Designing a minibinder for a Strongyloidoidea ShKT domain-containing protein

An arginine stands out at this site, a positive charge on the same target helix as a nonpolar leucine and isoleucine. The target is a ShKT domain-containing protein from Strongyloidoidea, possibly a single domain of it, and the binder is a helical miniprotein of 68 residues.

Target sequence: MPCCLETIGRNSCEEMSRTKPYAFEEKCENDPDFAIIQCCQTCQTSVKDYGLKIFKKGKKSKECFDRHAKKFCLQFLYRLGAWSGMQNNEMSCEGDSLPLAFRICRKTCGFCDRRLYINNNVSDYCKEREKKYLN

Starting binder: MSIDYLEELMKRNPIKALDAAFDMIEESEIFGTKSKEQVFKIVKKIIKKHFPEDSKKYKALIEILKAL

Co-folded model of the target and the binder:
Amino acid sequence: MPCCLETIGRNSCEEMSRTKPYAFEEKCENDPDFAIIQCCQTCQTSVKDYGLKIFKKGKKSKECFDRHAKKFCLQFLYRLGAWSGMQNNEMSCEGDSLPLAFRICRKTCGFCDRRLYINNNVSDYCKEREKKYLN
Amino acid sequence: MSIDYLEELMKRNPIKALDAAFDMIEESEIFGTKSKEQVFKIVKKIIKKHFPEDSKKYKALIEILKAL
């Protein structure tokens, strides 16, 4: 499963919450990209509990989709075609491209599997990021 | 988020630059500063600066941008 990120930035997320509270709360509840990746800390999202809720029906859940064709996402996942030549910014479901993979290839990357959230099975990207913060 | 930051990031890590483009769209929509179409034009122009239009990398980055 993904981890709680704040890619928009804490200051911007907090300003959104203060100045646009209705829109902010709507996004925290209904938009997985916003709730987990963009403003997770300010939304106070429990990724485990949120994932169990929004992926209640697994792959059939409303929020379980790819923003692109499955063929494109499989090339993303296996680093084929145009992606095979991208050094240091290779697309994959894990590692540095995890935020983008969750946004555009959520279903193909397997992020809709409830077992990830039941077992608290965090990605390697998140484990490596967490180790940096322990110091 | 600034256009200068996005341009610098596109040079170093195009995939992270597209992540930042998703964030710019969301931030602009909530604060009412730029439309999605305006951000799309900005990001496409930056991609053109760094990648030839007939390259595999350009085409792949444009396909991600279309998924926004």

That arginine is Arg103, and it begins in salt bridges with the binder's Asp19 and Asp23. All structures and outcomes here are computed, and none has been confirmed by experiment. Each mutant is made from the current lead, the best design so far, and compared with it.

1. Is predicted binding impaired by I15V? No, it is roughly preserved, and the starting design remains the current lead. Ile15, on binder helix 2, rests against target Trp83, Asn89, Met91 and Leu100. The shorter valine keeps Met91 and picks up target Ser97 but loses the others, an exchange that appears to cost little.

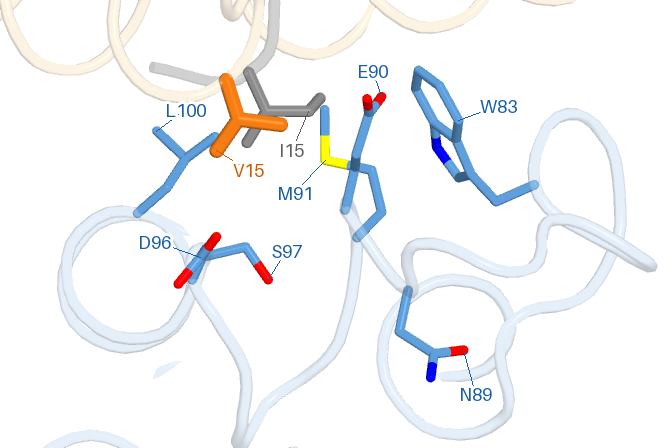
I15V, with the old side chain in gray, the new one in orange and target residues, including Trp83, Met91 and Leu100, in blue. Throughout, dashed lines are the polar contacts of just the one model drawn; a bond that most other predictions lack is treated as absent in the text.

2. How does the E63S/A67L mutant stack up against the current lead on predicted binding? Ahead of it, so both mutations are carried forward. On binder helix 4, Ser63 keeps glutamate's hydrogen bond to target His68 but gives up target Phe72. Leu67 retains alanine's contacts with target Arg67 and Ile104, adding packing against His68 and a backbone hydrogen bond to Arg67. Leucine plausibly fills this spot better, though neither mutation is tested alone.

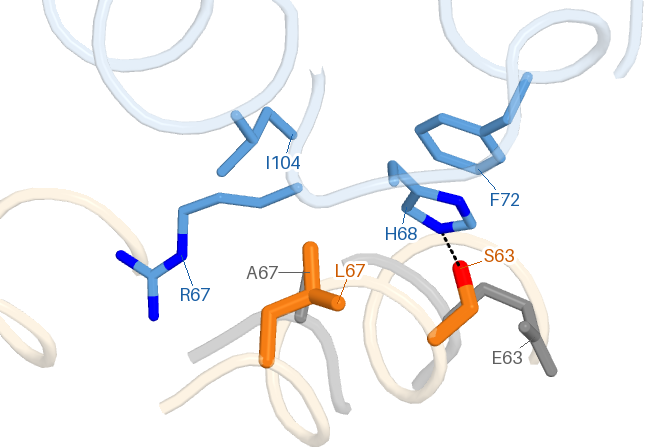
E63S and A67L beside target Arg67, His68, Phe72 and Ile104.

3. Is the effect of K16V with L18A on modelled affinity enhancing, neutral or detrimental? Enhancing, and both join the current lead. On helix 2, Val16 touches target Asp96 as lysine did, while Ala18 loses a marginal contact with target Leu100. Elsewhere, binder Asn13 gains hydrogen bonds to the target's Asp96 and Asn88 backbone, binder Pro14 meets target Trp83, and binder Ile15 leaves Leu100. The benefit may therefore be indirect, and it cannot be assigned to either mutation.

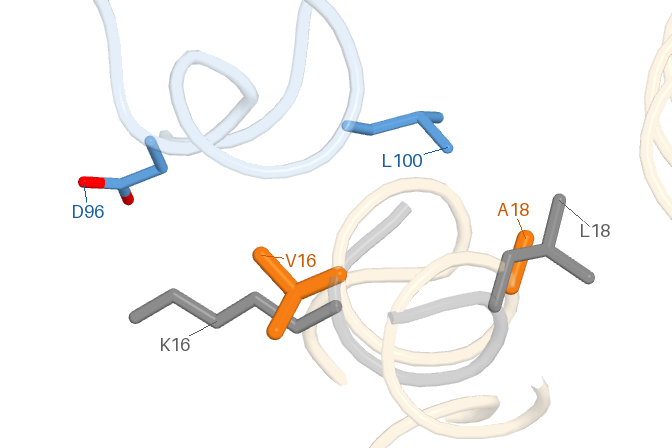
K16V and L18A with target Asp96 and Leu100.

4. Does E26N impair predicted binding? Yes, severely, and it is dropped. Glu26 on helix 2 forms a salt bridge with target Lys27 and lies against target Ile8, Phe34 and Gln38. Asparagine hydrogen-bonds to Lys27 and Gln38 and removes a like charge near target Asp31, but no longer reaches Ile8 or Phe34. The lost packing, perhaps together with the lost salt bridge, may outweigh those gains.

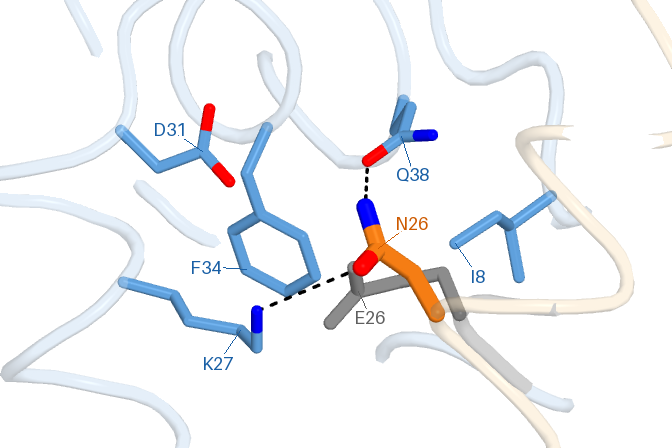
E26N among target Ile8, Lys27, Asp31, Phe34 and Gln38.

5. Where does the D23H mutant stand against the current lead on computed binding? Far behind it. Asp23 on helix 2 hydrogen-bonds to target Thr7 and Gln38 and pairs with Arg103. Histidine keeps the Thr7 bond but loses the other two interactions, lying against Gln38 instead. Its bulky ring may be hard to accommodate here, so the lost charge need not be the cause.

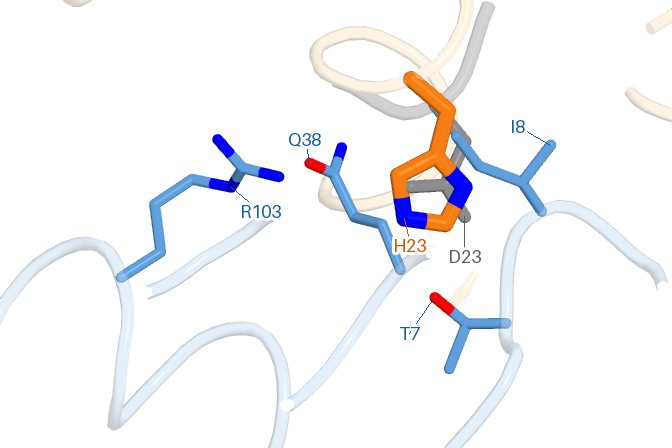
D23H near target Thr7, Ile8, Gln38 and Arg103.

6. How should E26L with F31Y be classed for predicted affinity: enhancing, neutral or detrimental? About neutral, so neither is kept. Binder Leu26 gives up the salt bridge to target Lys27 but, unlike asparagine, stays against target Ile8, Phe34 and Gln38. Further along helix 2, Tyr31 trades contact with target Met16 for a hydrogen bond to target Ser12. Packing may matter more than charge at position 26, although tyrosine could be offsetting a loss.

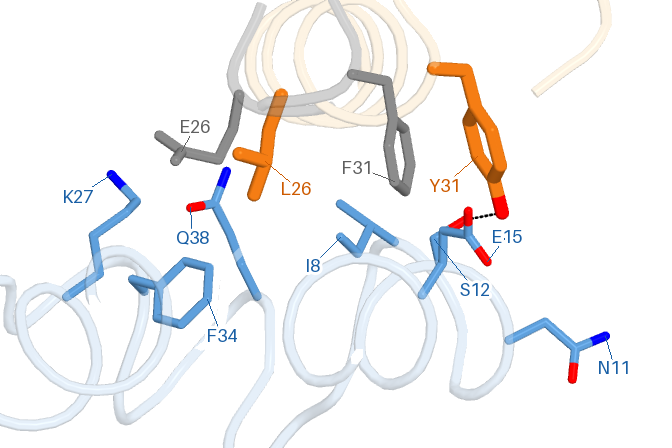
E26L and F31Y with target Ile8, Ser12, Glu15, Lys27, Phe34 and Gln38.

7. Is binding expected to suffer from L67Q? Yes, greatly, and leucine stays. On helix 4, glutamine still touches target Arg67 and His68 but loses target Ile104. Its polar amide is probably a poor substitute for leucine's hydrocarbon tip beside that nonpolar residue.

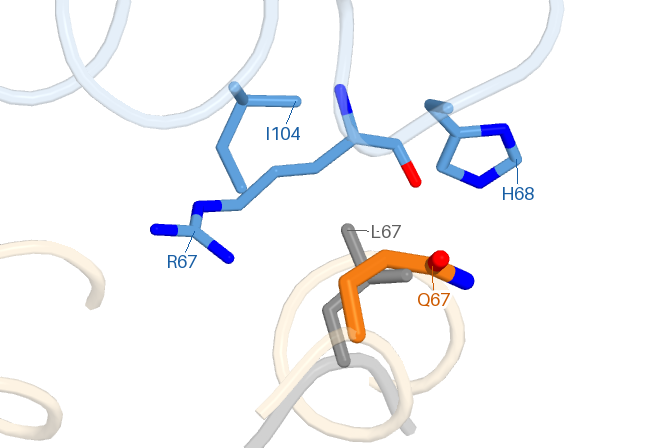
L67Q beside target Arg67, His68 and Ile104.

8. How does the P14K/E27L mutant compare with the current lead on predicted binding? It falls far behind. On helix 2, Lys14 exchanges proline's contact with target Trp83 for a salt bridge to target Glu90, and neighbouring binder Asn13 loses its hydrogen bonds. Leu27 keeps target Met16 and adds target Ile8, but cannot make glutamate's side-chain bond to target Ser12. Either mutation could be responsible.

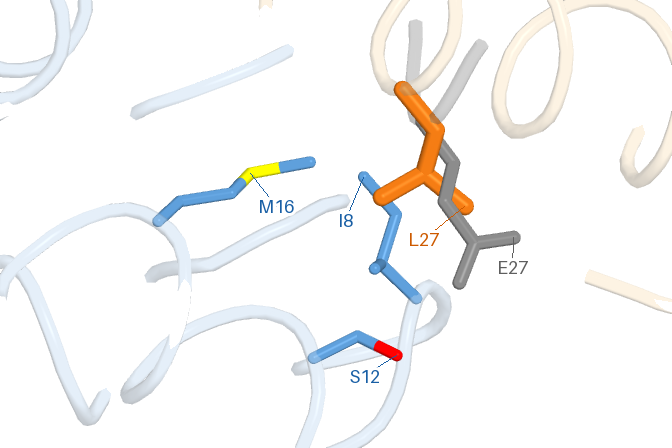
E27L with target Ile8, Ser12 and Met16.

9. Is F31L enhancing, neutral or detrimental for computed affinity? Detrimental, and it is discarded. Leucine touches target Glu15 and Met16 just as binder Phe31 does, so its own contacts do not explain the drop. Binder Glu27 does lose Met16, hinting that the aromatic ring helps seat this end of helix 2.

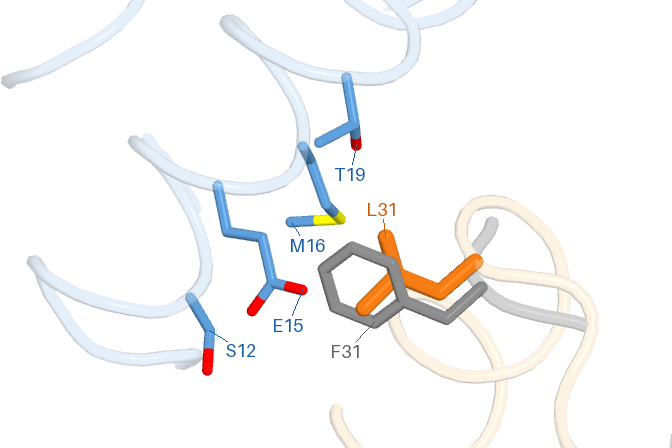
F31L near target Ser12, Glu15, Met16 and Thr19.

10. Is modelled binding impaired by N13Q with A60L? Yes, by a wide margin, and neither is kept. In the binder loop before helix 2, Gln13 keeps the hydrogen bond to target Asp96 but loses the target's Asn88 backbone and Asn89. On helix 4, Leu60 adds target Phe72 to alanine's contact with target Trp83. A poorer loop fit or crowding by leucine could each account for the result.

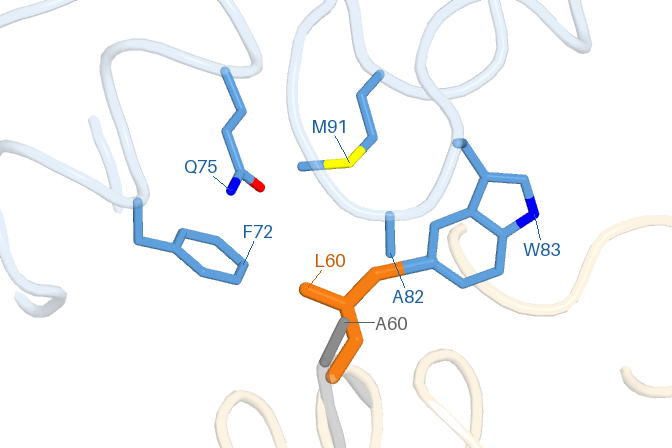
A60L among target Phe72, Gln75, Ala82, Trp83 and Met91.

11. How does the V16I/I64V mutant fare against the current lead on predicted binding? It trails. Ile16 on helix 2 still touches target Asp96, and Val64 on helix 4 still meets target Phe72, Leu100 and Ile104. The unchanged partners leave the result unexplained, though valine might fill that hydrophobic patch less snugly.

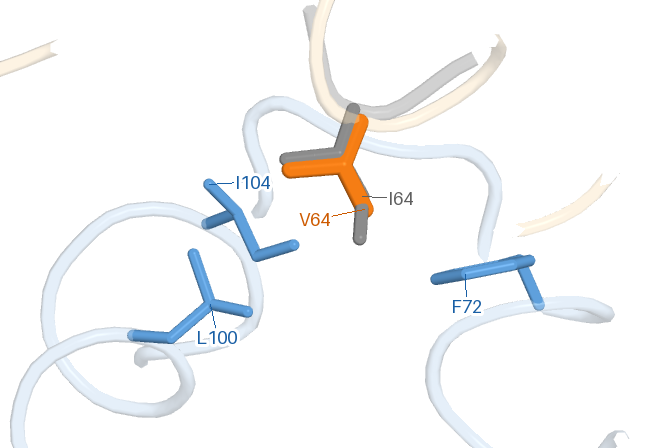
I64V against target Phe72, Leu100 and Ile104.

12. Which describes the effect of F31N on expected affinity: enhancing, neutral or detrimental? Detrimental, so phenylalanine stays. Binder Phe31 leans on target Glu15 and Met16, whereas asparagine finds no lasting partner. Taken with the leucine and tyrosine mutants, this suggests a preference for a large aromatic side chain.

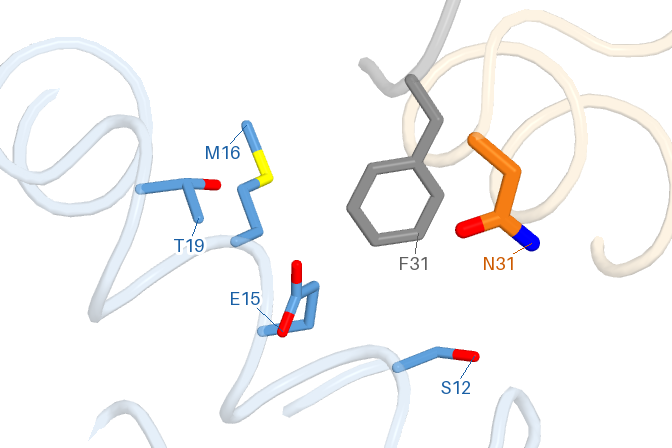
F31N near target Ser12, Glu15, Met16 and Thr19.

13. Is predicted binding impaired by I15L? Not at all; it is enhanced, and this mutant becomes the current lead. Binder Leu15 keeps isoleucine's contacts with target Trp83, Met91 and Ser97 and recovers target Leu100, lost in mutant 3. Leucine has the same size but branches further from the backbone, which may carry its bulk closer to Leu100 and also suits a helix.

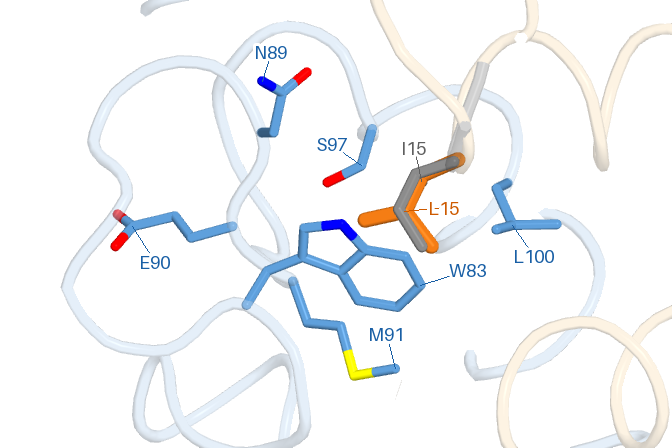
I15L among target Trp83, Met91, Ser97 and Leu100.

14. How does the K56F/K57F mutant stack up against the current lead on modelled binding? Far behind it. Both helix 4 lysines touch target Ala82, and Lys57 also meets target Trp83. Phe56 lies against Ala82 and Trp83, and Phe57 against Trp83 and target Met86. Meanwhile binder Asn13, Pro14 and Ala60 lose target Asn88, Trp83 and Phe72, respectively. The rings may disturb the surrounding fit, or the positive charges may be missed.

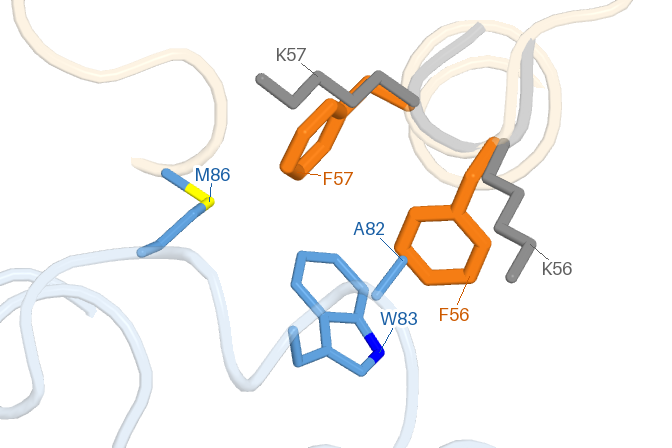
K56F and K57F beside target Ala82, Trp83 and Met86.

15. Is D23S enhancing, neutral or detrimental for predicted affinity? Enhancing, and it is carried forward. Binder Ser23 merely touches target Gln38, giving up aspartate's hydrogen bonds and its salt bridge to Arg103. The binder also shifts on the target: its Met1 now meets target Ile8 and Ser12, its Tyr5 bonds to the backbone of target Thr7, and its Pro14 and Leu15 leave target Trp83. A small side chain may allow a reseating that histidine does not.

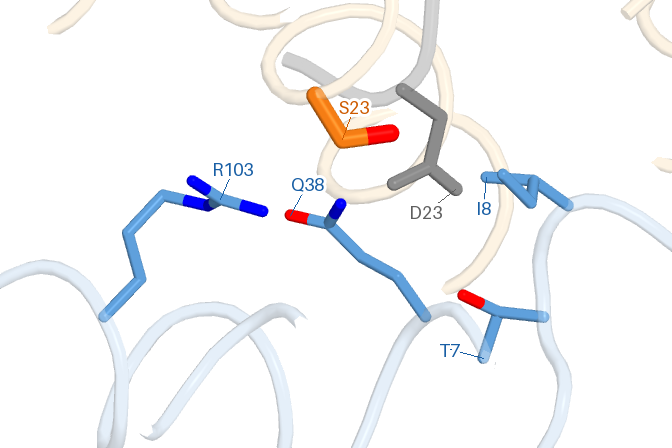
D23S near target Thr7, Ile8, Gln38 and Arg103.

16. Does D19N impair computed binding? Yes, and the current lead stands. On helix 2, asparagine stays against target Pro99 and Leu100 but replaces aspartate's salt bridge to Arg103 with hydrogen bonds. The binder shifts again, regaining target Trp83 while its Tyr5 loses target Thr7, Ile8 and Gly9. Because the two side chains are so alike in shape, charge is the likely difference.

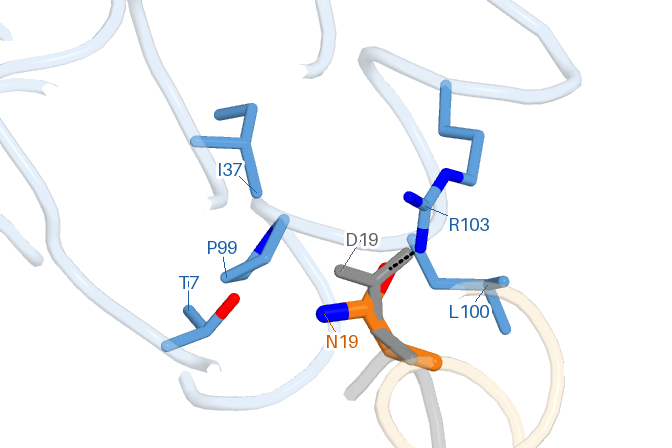
D19N with target Thr7, Ile37, Pro99, Leu100 and Arg103.

The best design overall is mutant 15, which carries I15L, K16V, L18A, D23S, E63S and A67L. It is predicted to bind far better than the starting design, and its interface is modelled with confidence.

Final binder: MSIDYLEELMKRNPLVAADAAFSMIEESEIFGTKSKEQVFKIVKKIIKKHFPEDSKKYKALISILKLL

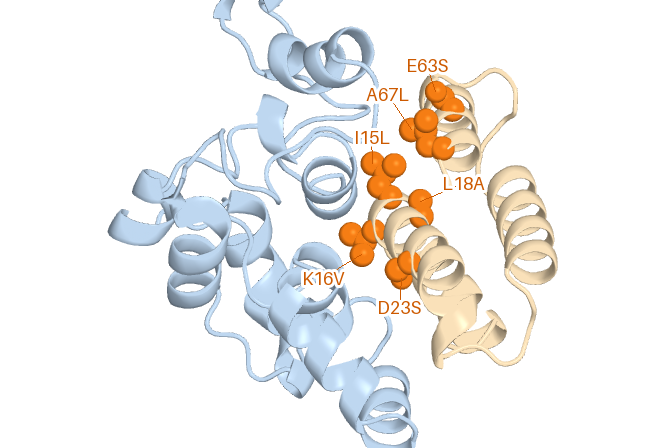
The whole final complex, with the target in pale blue, the binder in pale orange and side chains that differ from the start as orange spheres.

The predictions favor a binder that meets target Arg103 with negative charge from helix 2. In the final arrangement this comes from Asp19 and from Glu26, which also pairs with target Arg67, while binder Glu27 takes over target Lys27. Position 23 does best with a small serine, in an arrangement that brings binder Met1 and Tyr5 into the interface.

They also favor nonpolar side chains over the target's Phe72, Met91, Leu100 and Ile104, notably binder Leu15 and Ile64, with Leu67 nearby on target His68. Binder position 31 prefers an aromatic ring, which ends up among target Met16, Phe24 and Phe34, and binder Asn13 supplies a hydrogen bond to target Asp96.

The single mutations to avoid are a neutral amide at binder position 19, histidine at 23, asparagine at 26, leucine or asparagine at 31 and glutamine at 67. The pairs P14K/E27L, N13Q/A60L, V16I/I64V and K56F/K57F are also disfavored, although the predictions do not separate their members.